Nanobody variants against a protein-tyrosine-phosphatase

An arginine on a loop of the target, a protein-tyrosine-phosphatase from Pseudomonadota, meets the starting nanobody in two ways: it rests against a framework tryptophan and pairs with an aspartate of the CDR2 loop. Every structure and effect described here is computed rather than measured, resting on how a structure prediction model scores the interface.

The target sequence: MPDILFVCLGNICRSPLMEGLVRAHWTTRRPDTRLDSAGLGDWHAGEPPDPRAIAVAHRHGIDISGQRARALRPDDFHRFDLILCADRSNLMQLRQRSPRDAKAECALFLEWSDVQAGGEVPDPYTGGVREFEAAFSLVETGALGLVRRLSGA

The starting binder: DVQLVESGGGLVQAGGSLRLSCAASGFTLSRSNVYWGRQAPGKGREWVSDIYYFDGGPYYASSVKGRFTISRDNAKNTLYLQMNNLKPEDTALYYCVKKALINFKMEFVWGQGTQVTVSS

Predicted structure:
């Protein structure tokens, strides 16, 4: 099973949902497979996910409250097989930071999951309940697509 | 199967031009990160150029910037490297490279390469 890192800007809204939903839907995952998330910035390092992200996940039966934010580290590009991010701005920063010899393939989460070419998960941070529900729905569709792709591989 | 097949190399005098092709099969080039690398005799592998399928690019190693141009033809699933003003130090085996998930691990897939020899 590939080791996967999910990335968004702050690691409190979108990437915690990606990690939680992929973990919940990937029922055939080996216990030693690494699933993790990180932020491009360190502003929230050590914090739990945004309370609104915790709330939307909980309404859908998913507990992400135990996660803690962290910044992306240079070694992540060698420790993971896939680094999947929320939007094109994230992807550009990943490309700029990635060593040329890095193991990890960096891609858009929704694209790699075969949900939508160039698809993005908009940042719900400045929004309300509707934006967090929309983000959750997109991430769940992506998580199901990812699991389906990895099961067919 | 992911396969990459390079062609277009040859012998050329300094100042000359060549266009290399990398024919891709087993995946869609327009949705993938594929790059050109080269290896000169007795030297390590060197990244030359890449083009990201969404944002930004093309990107070039400083040694070739302004002389080489990467491009792709999505209908032919083919990546190109136009090499102008070639120098003897550009002599190398040129290959294209992709990362692919093989047995659930990310691995580099290499083409066989095409030889470029630049005479003074």
């Amino acid at each position: 099973m590939p080791d996967i890192l999910f990335v968004c800007l702050g690691n409190i809204c979108r990437s915690p949902l990606m990690e939680g939903l992929v973990r919940a839907h990937w029922t055939t995952r080996r216990p030693d497979t690494r699933l993790d998330s990180a932020g491009l910035g360190d502003w929230h390092a050590g914090e739990p996910p945004d309370p609104r992200a915790i709330a939307v996940a909980h309404r859908h039966g998913i507990d992400i409250s135990g996660q803690r934010a962290r910044a992306l580290r240079p070694d992540d590009f060698h420790r993971f097989d896939l680094i999947l991010c929320a939007d094109r701005s994230n992807l550009m920063q990943l490309r700029q930071r990635s060593p040329r010899d890095a193991k990890a393939e960096c891609a858009l989460f929704l694209e790699w999951s075969d949900v939508q070419a160039g698809g993005e998960v908009p940042d719900p941070y400045t929004g309300g309940v509707r934006e967090f529900e929309a983000a959750f729905s997109l991430v769940e569709t992506g998580a199901l697509g990812l699991v389906r792709r990895l099961s067919g591989a | 199967d992911v396969q990459l097949v390079e062609s277009g190399g040859g012998l050329v005098q300094a100042g000359g031009s060549l266009r290399l092709s990398c024919a891709a099969s087993g995946f869609t080039l327009s949705r993938s990160n594929v790059y050109w690398g080269r290896q000169a005799p007795g030297k390590g592998r060197e990244w030359v150029s890449d083009i990201y399928y969404f944002d930004g690019g093309p990107y070039y190693a400083s040694s070739v910037k302004g002389r080489f141009t990467i491009s792709r033809d999505n209908a032919k699933n083919t990546l190109y490297l136009q090499m102008n003003n070639l120098k003897p130090e550009d002599t190398a085996l040129y290959y294209c490279v992709k990362k692919a998930l093989i047995n659930f691990k990310m691995e580099f897939v290499w083409g066989q390469g095409t030889q470029v020899t630049v005479s003074s």

Numbering runs sequentially along each chain, with no antibody scheme. All mutations are in the binder, and each variant is made from the incumbent, the best design so far.

What happens with Phe54Leu and Met106Phe? Phe54 in CDR2 lies against target Leu91 and Leu108, while Met106 in CDR3 nestles among target Asp81, Leu82, Lys103 and Glu105. The variant scores far below the starting design, which remains the incumbent. The model cannot place it reliably, perhaps because leucine covers too little of the nonpolar patch or a rigid ring fits poorly where methionine could bend.

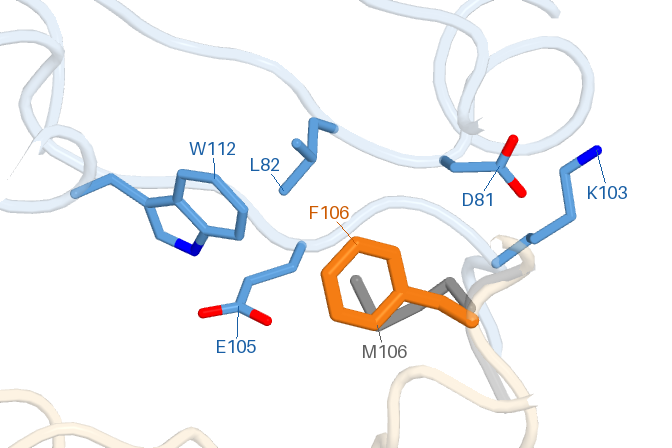
Met106Phe is shown with the old side chain gray, the new one orange, and target Asp81, Leu82, Lys103 and Glu105 blue. The close-ups each come from a single predicted structure, whose polar contacts are dashed; the description keeps to bonds found in a majority of the models.

How do Asn33His and Lys99Tyr fare? Asn33 in CDR1 grazes target Glu105 and Cys106, and Lys99 in CDR3 hydrogen-bonds to the backbone of target Ala102 and Ala104. The pair is predicted to impair binding severely. No dependable complex emerges. Lysine's flexible, charged tip suits backbone oxygens in a way tyrosine may not reproduce, though the histidine could also contribute.

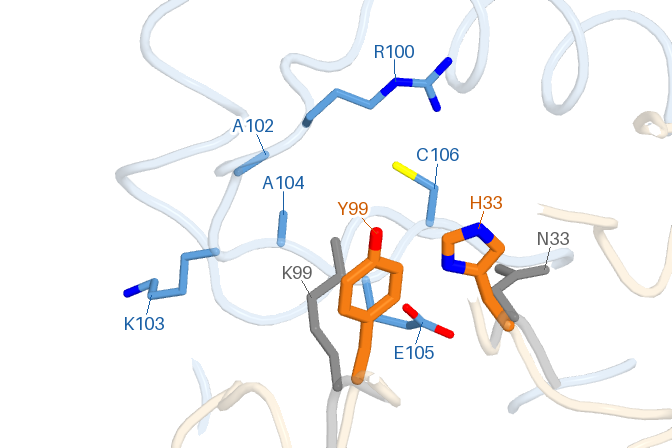
Lys99Tyr and Asn33His are laid onto the earlier pose near target Ala102, Ala104, Glu105 and Cys106.

What about Lys99Arg with Lys105Ile? Lys99 holds the target backbone, and Lys105, also in CDR3, forms salt bridges with target Asp3 and Asp81 near the like-charged target Lys103. This variant scores far below the incumbent, and its position on the target is uncertain. Isoleucine cannot pair with aspartates, and arginine may be too bulky at 99, so either could be responsible.

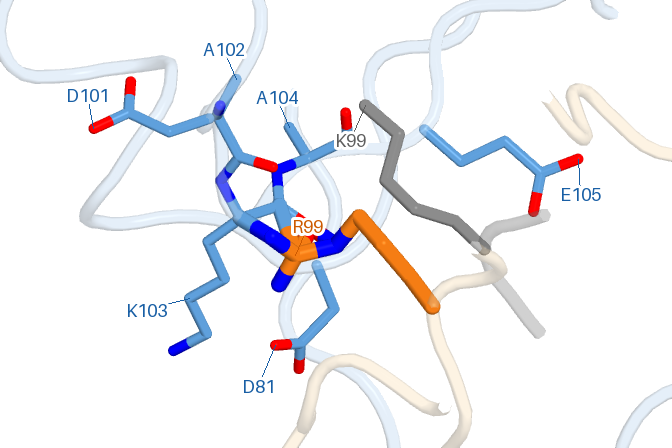
Lys99Arg appears beside target Ala102, Lys103, Ala104 and Glu105.

What follows from Arg31Tyr and Phe104Tyr? Arg31 in CDR1 brushes target Glu111 and Ala117, and Phe104 in CDR3 rests on target Met1 and Pro2. Together they are predicted to impair binding. Tyr31 keeps the same light contacts, while Tyr104 retains its packing and adds a hydrogen bond to the backbone of target Ala153. These contacts do not explain the drop, though losing a positive charge near Glu111 might.

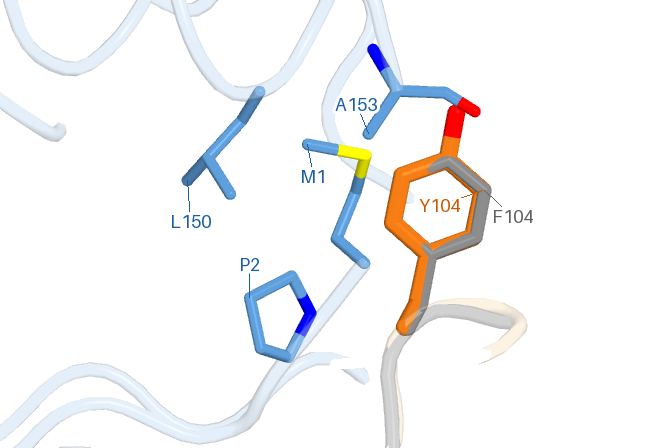
Phe104Tyr is drawn with target Met1, Pro2, Leu150 and Ala153.

What do Asp55Glu and Phe108Tyr do? Asp55 in CDR2 only skims target Met92 and Arg95, as Phe108 in CDR3 does target Asp101 and Ala102. The variant is predicted to improve binding and becomes the incumbent. Glu55 makes a salt bridge with target Arg88 and a backbone hydrogen bond to Arg95, and Tyr108 bonds to the backbone of target Arg100 and Ala102. Elsewhere, binder Arg31 pairs with target Asp114 while nearing the like-charged Arg149, and binder Asn33 bonds to target Glu105. Glutamate's extra reach and tyrosine's hydroxyl are both plausible causes, which this variant cannot separate.

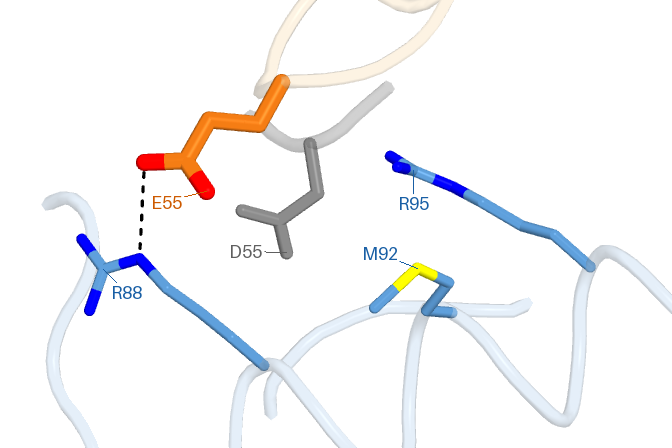
Asp55Glu is shown among target Arg88, Met92 and Arg95.

Where do Lys105Arg and Tyr108Phe leave the design? Lys105 pairs with target Asp3 and Asp81, and Tyr108 bonds to the target backbone. The variant scores about level with the incumbent, which stays. Arg105 keeps both salt bridges, and Phe108 trades hydrogen bonds for packing against target Asp101 and Ala102. Either both changes matter little or they offset each other.

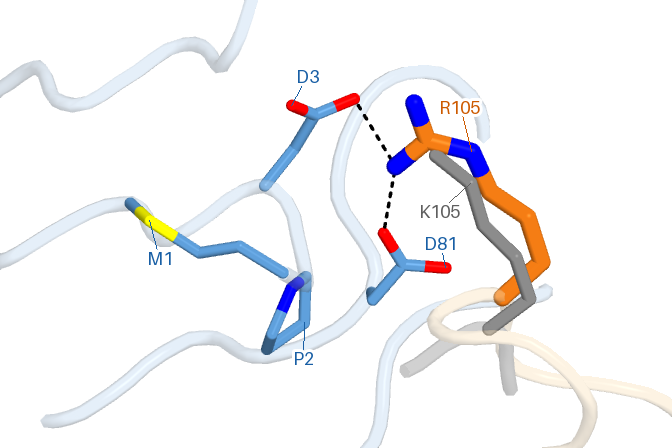
Lys105Arg appears with target Met1, Pro2, Asp3 and Asp81.

What is the effect of Phe54Arg with Tyr108Ile? Phe54 now contacts target Arg88, Leu91, Leu108 and Gly118, while Tyr108 holds the backbone of target Arg100 and Ala102. These mutations are predicted to impair binding greatly, and no trustworthy arrangement is found. Arginine would bring positive charge to a leucine patch flanked by arginines, a likely mismatch, although losing the ring at 108 may also count.

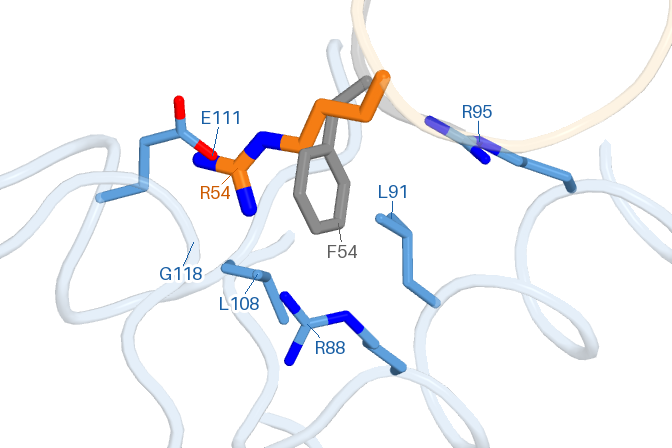
Phe54Arg is laid onto the earlier pose beside target Arg88, Leu91, Arg95 and Leu108.

How does CDR2 respond to Tyr53Asn and Gly56Glu? Tyr53 lightly contacts target Ala107 and Glu111, and Gly56 just reaches target Arg95. The result scores below the incumbent. Glu56 gains a salt bridge with Arg95 and leans on target Met92, but binder Phe54 loses its backbone bond to Arg95 and binder Glu55 its packing against target Arg88. The new pairing may unsettle its neighbours, or the tyrosine ring may be missed.

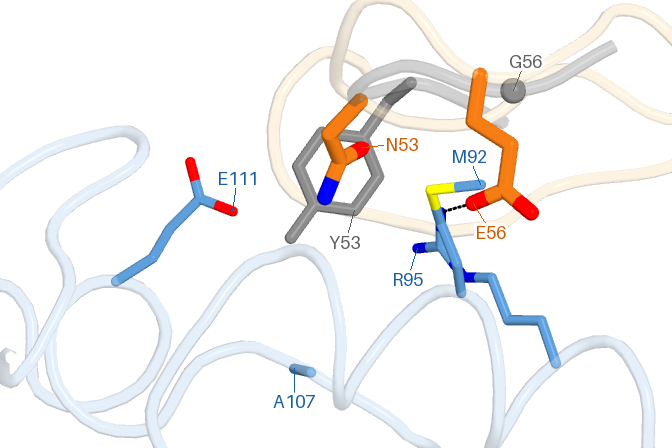
Gly56Glu and Tyr53Asn are drawn with target Met92, Arg95, Ala107 and Glu111.

What comes of Leu29Phe with Lys105Arg? Leu29 in CDR1 has no consistent contact with the target, and Lys105 bridges target Asp3 and Asp81. This variant scores above the incumbent and replaces it. Phe29 still makes no lasting contact and Arg105 keeps the same partners, so the contacts leave the gain unexplained. Better support for CDR1, or arginine's broader charged group, might contribute.

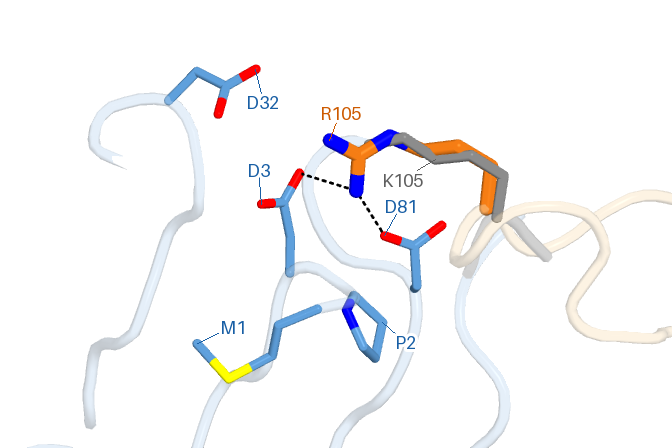
Lys105Arg is shown near target Met1, Asp3, Asp32 and Asp81.

And Tyr52Asp with Lys99Asp? Tyr52 in CDR2 lies against target Arg95, while Lys99 now adds a salt bridge with target Glu105 to its backbone bonds. The predicted effect is to impair binding sharply, with no reliable placement. An aspartate at 99 would probably be repelled by Glu105 and the backbone oxygens, and position 52 also loses its ring.

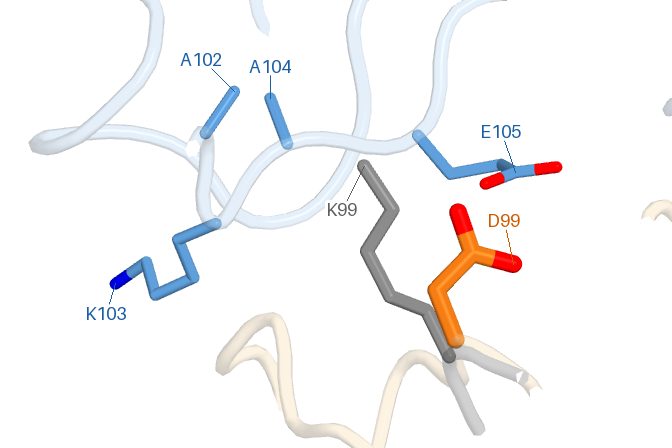
Lys99Asp is laid onto the earlier pose next to target Ala102, Lys103, Ala104 and Glu105.

What if Glu55Asp and Tyr108Phe restore two starting residues? Glu55 engages target Arg88 and Arg95, and Tyr108 now bonds to the backbone of target Asp101 and Ala102. The variant scores below the incumbent. Asp55 rests on target Met92 without the Arg88 salt bridge, and Phe108 simply lies against Asp101. Binder Phe54 loses its bond to Arg95, and gains elsewhere, including a salt bridge from binder Asp50 to that arginine, apparently fail to compensate.

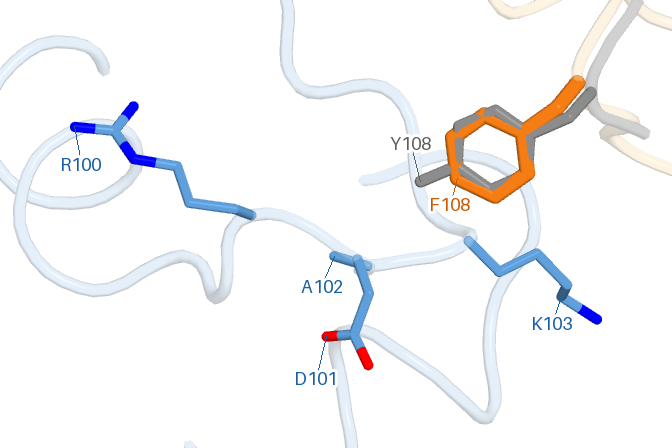
Tyr108Phe appears beside target Arg100, Asp101, Ala102 and Lys103.

How does Phe104Gly combine with Tyr108Phe? Phe104 covers target Met1 and Pro2, and Tyr108 makes its bonds to the target backbone. Predicted binding is essentially unchanged, and the incumbent stays. Gly104 hardly reaches the target, Phe108 rests on target Asp101, and binder Arg105 gains a bond to the backbone of Met1. Both the ring at 104 and the hydroxyl at 108 seem dispensable, though that new bond may offset a loss.

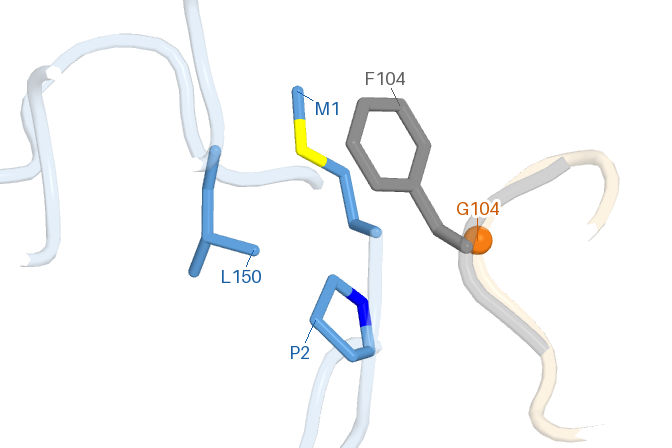
Phe104Gly is drawn with target Met1, Pro2 and Leu150.

What happens when Phe104Gly is paired with Glu55Asp? Phe104 sits on the target's first two residues, and Glu55 pairs with target Arg88. This combination is predicted to impair binding. Both new residues make only glancing contacts, and binder Phe54 loses its hold on target Arg95 and Leu108. Since Phe104Gly and Tyr108Phe are tolerated together, yet each scores lower alongside Glu55Asp, the shorter acid is the likeliest cause.

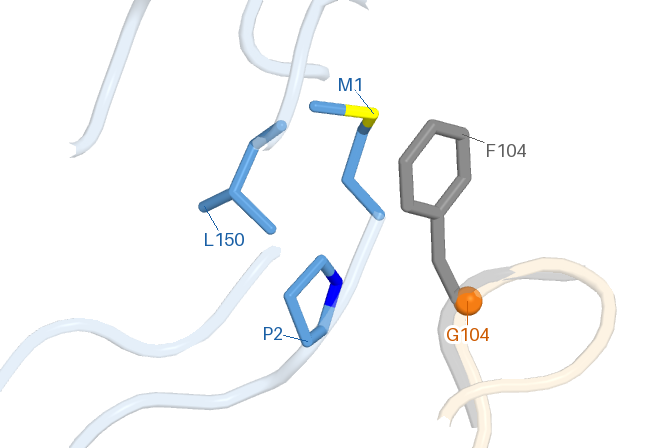
Phe104Gly is shown facing target Met1, Pro2 and Leu150.

What do Arg31His and Tyr52His bring? Arg31 now forms salt bridges with target Glu111 and Asp114, and Tyr52 lies against target Arg95. The variant scores far below the incumbent. The binder shifts: His52 still meets Arg95, but His31 has no stable contact, and binder Asn33 loses its bond to target Glu105. Histidine, shorter and mostly neutral, probably cannot hold the acidic pair, though the change at 52 may share the blame.

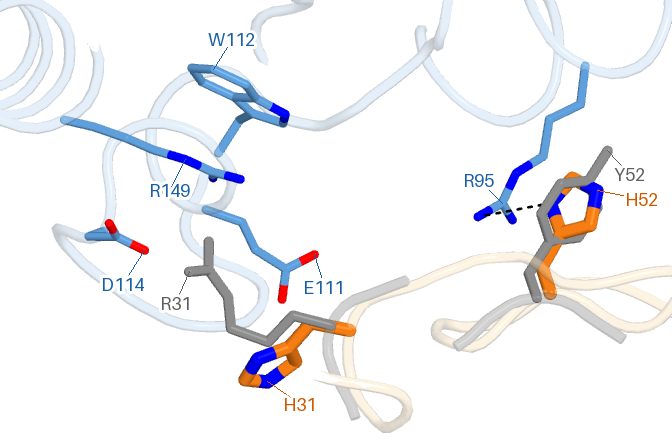
Arg31His and Tyr52His appear with target Arg95, Glu111, Asp114 and Arg149.

How do Lys99Leu and Phe104Ser compare with the incumbent? Lys99 engages target Ala102, Ala104 and Glu105, and Phe104 touches target Met1 and Pro2. The pair scores far below it, leaving no credible model of the contacts. Because position 104 can tolerate glycine, suspicion falls on leucine at 99, whose side chain offers neither charge nor hydrogen bonds.

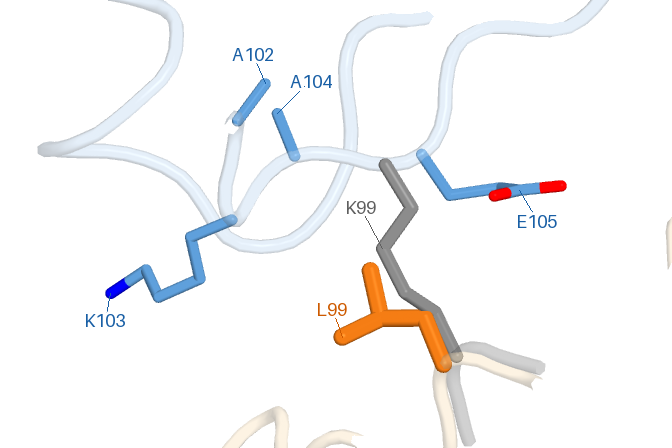
Lys99Leu is laid onto the earlier pose near target Ala102, Lys103, Ala104 and Glu105.

What results from Arg31Tyr with Phe54Tyr? Arg31 pairs with target Glu111 and Asp114, and Phe54 fits against target Leu91, Leu108 and Gly118. The mutations are predicted to impair binding heavily, and the model settles on no convincing complex. Tyrosine at 31 cannot form the salt bridges, and a hydroxyl at 54 may be costly to bury against leucines, but their shares are unknown.

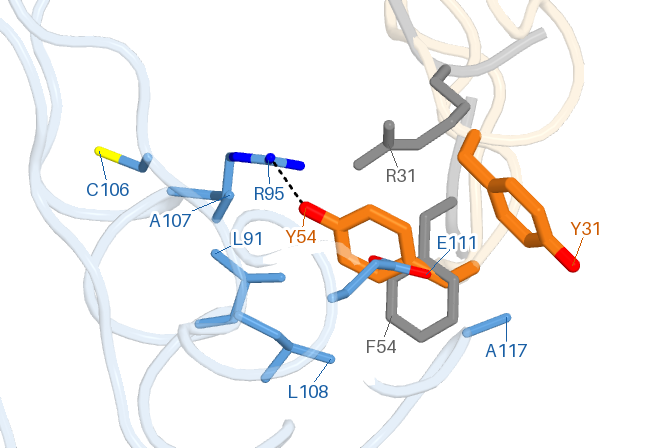
Phe54Tyr and Arg31Tyr are laid onto the earlier pose beside target Leu91, Arg95, Leu108 and Glu111.

The best design overall carries Leu29Phe, Asp55Glu, Lys105Arg and Phe108Tyr. It scores far above the start, and its interface is predicted with moderate confidence.

Its sequence: DVQLVESGGGLVQAGGSLRLSCAASGFTFSRSNVYWGRQAPGKGREWVSDIYYFEGGPYYASSVKGRFTISRDNAKNTLYLQMNNLKPEDTALYYCVKKALINFRMEYVWGQGTQVTVSS

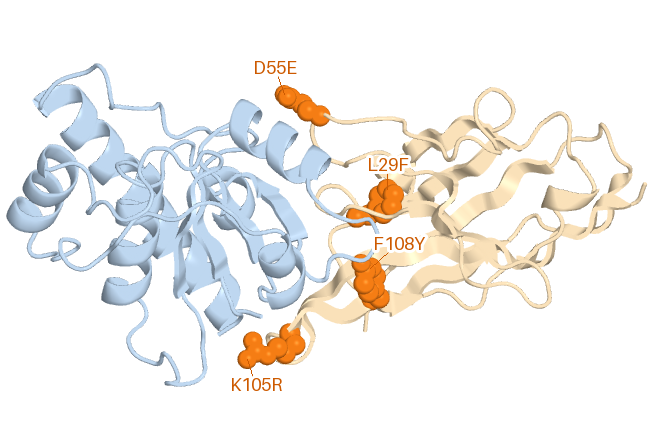
The whole final complex shows the target in pale blue and the binder in pale orange, with side chains that differ from the start as orange spheres.

What, then, does this target want from a binder? The predictions favor long charged side chains that reach their partners: Arg31 for target Glu111 and Asp114, Glu55 for target Arg88, and arginine or lysine at 105 for target Asp3 and Asp81. They favor lysine at 99, facing target Glu105 and the nearby backbone, and phenylalanine at 54 on the target's leucine patch. Every variant altering either scores far lower, although always with a second mutation. Binder Tyr52 and Met106 also look worth keeping. Binder Trp47 and Asp50 hold target Arg100, and binder Leu101 meets target Pro2 and Trp112, but these positions are untested.

Position 104 appears more forgiving, and 108 accepts phenylalanine as well as tyrosine. The predictions argue against shortening the acid at 55, removing the positive charges, or putting polar groups at 54. They also caution against judging a mutation by one new hydrogen bond or salt bridge, since a variant can gain one and still score lower.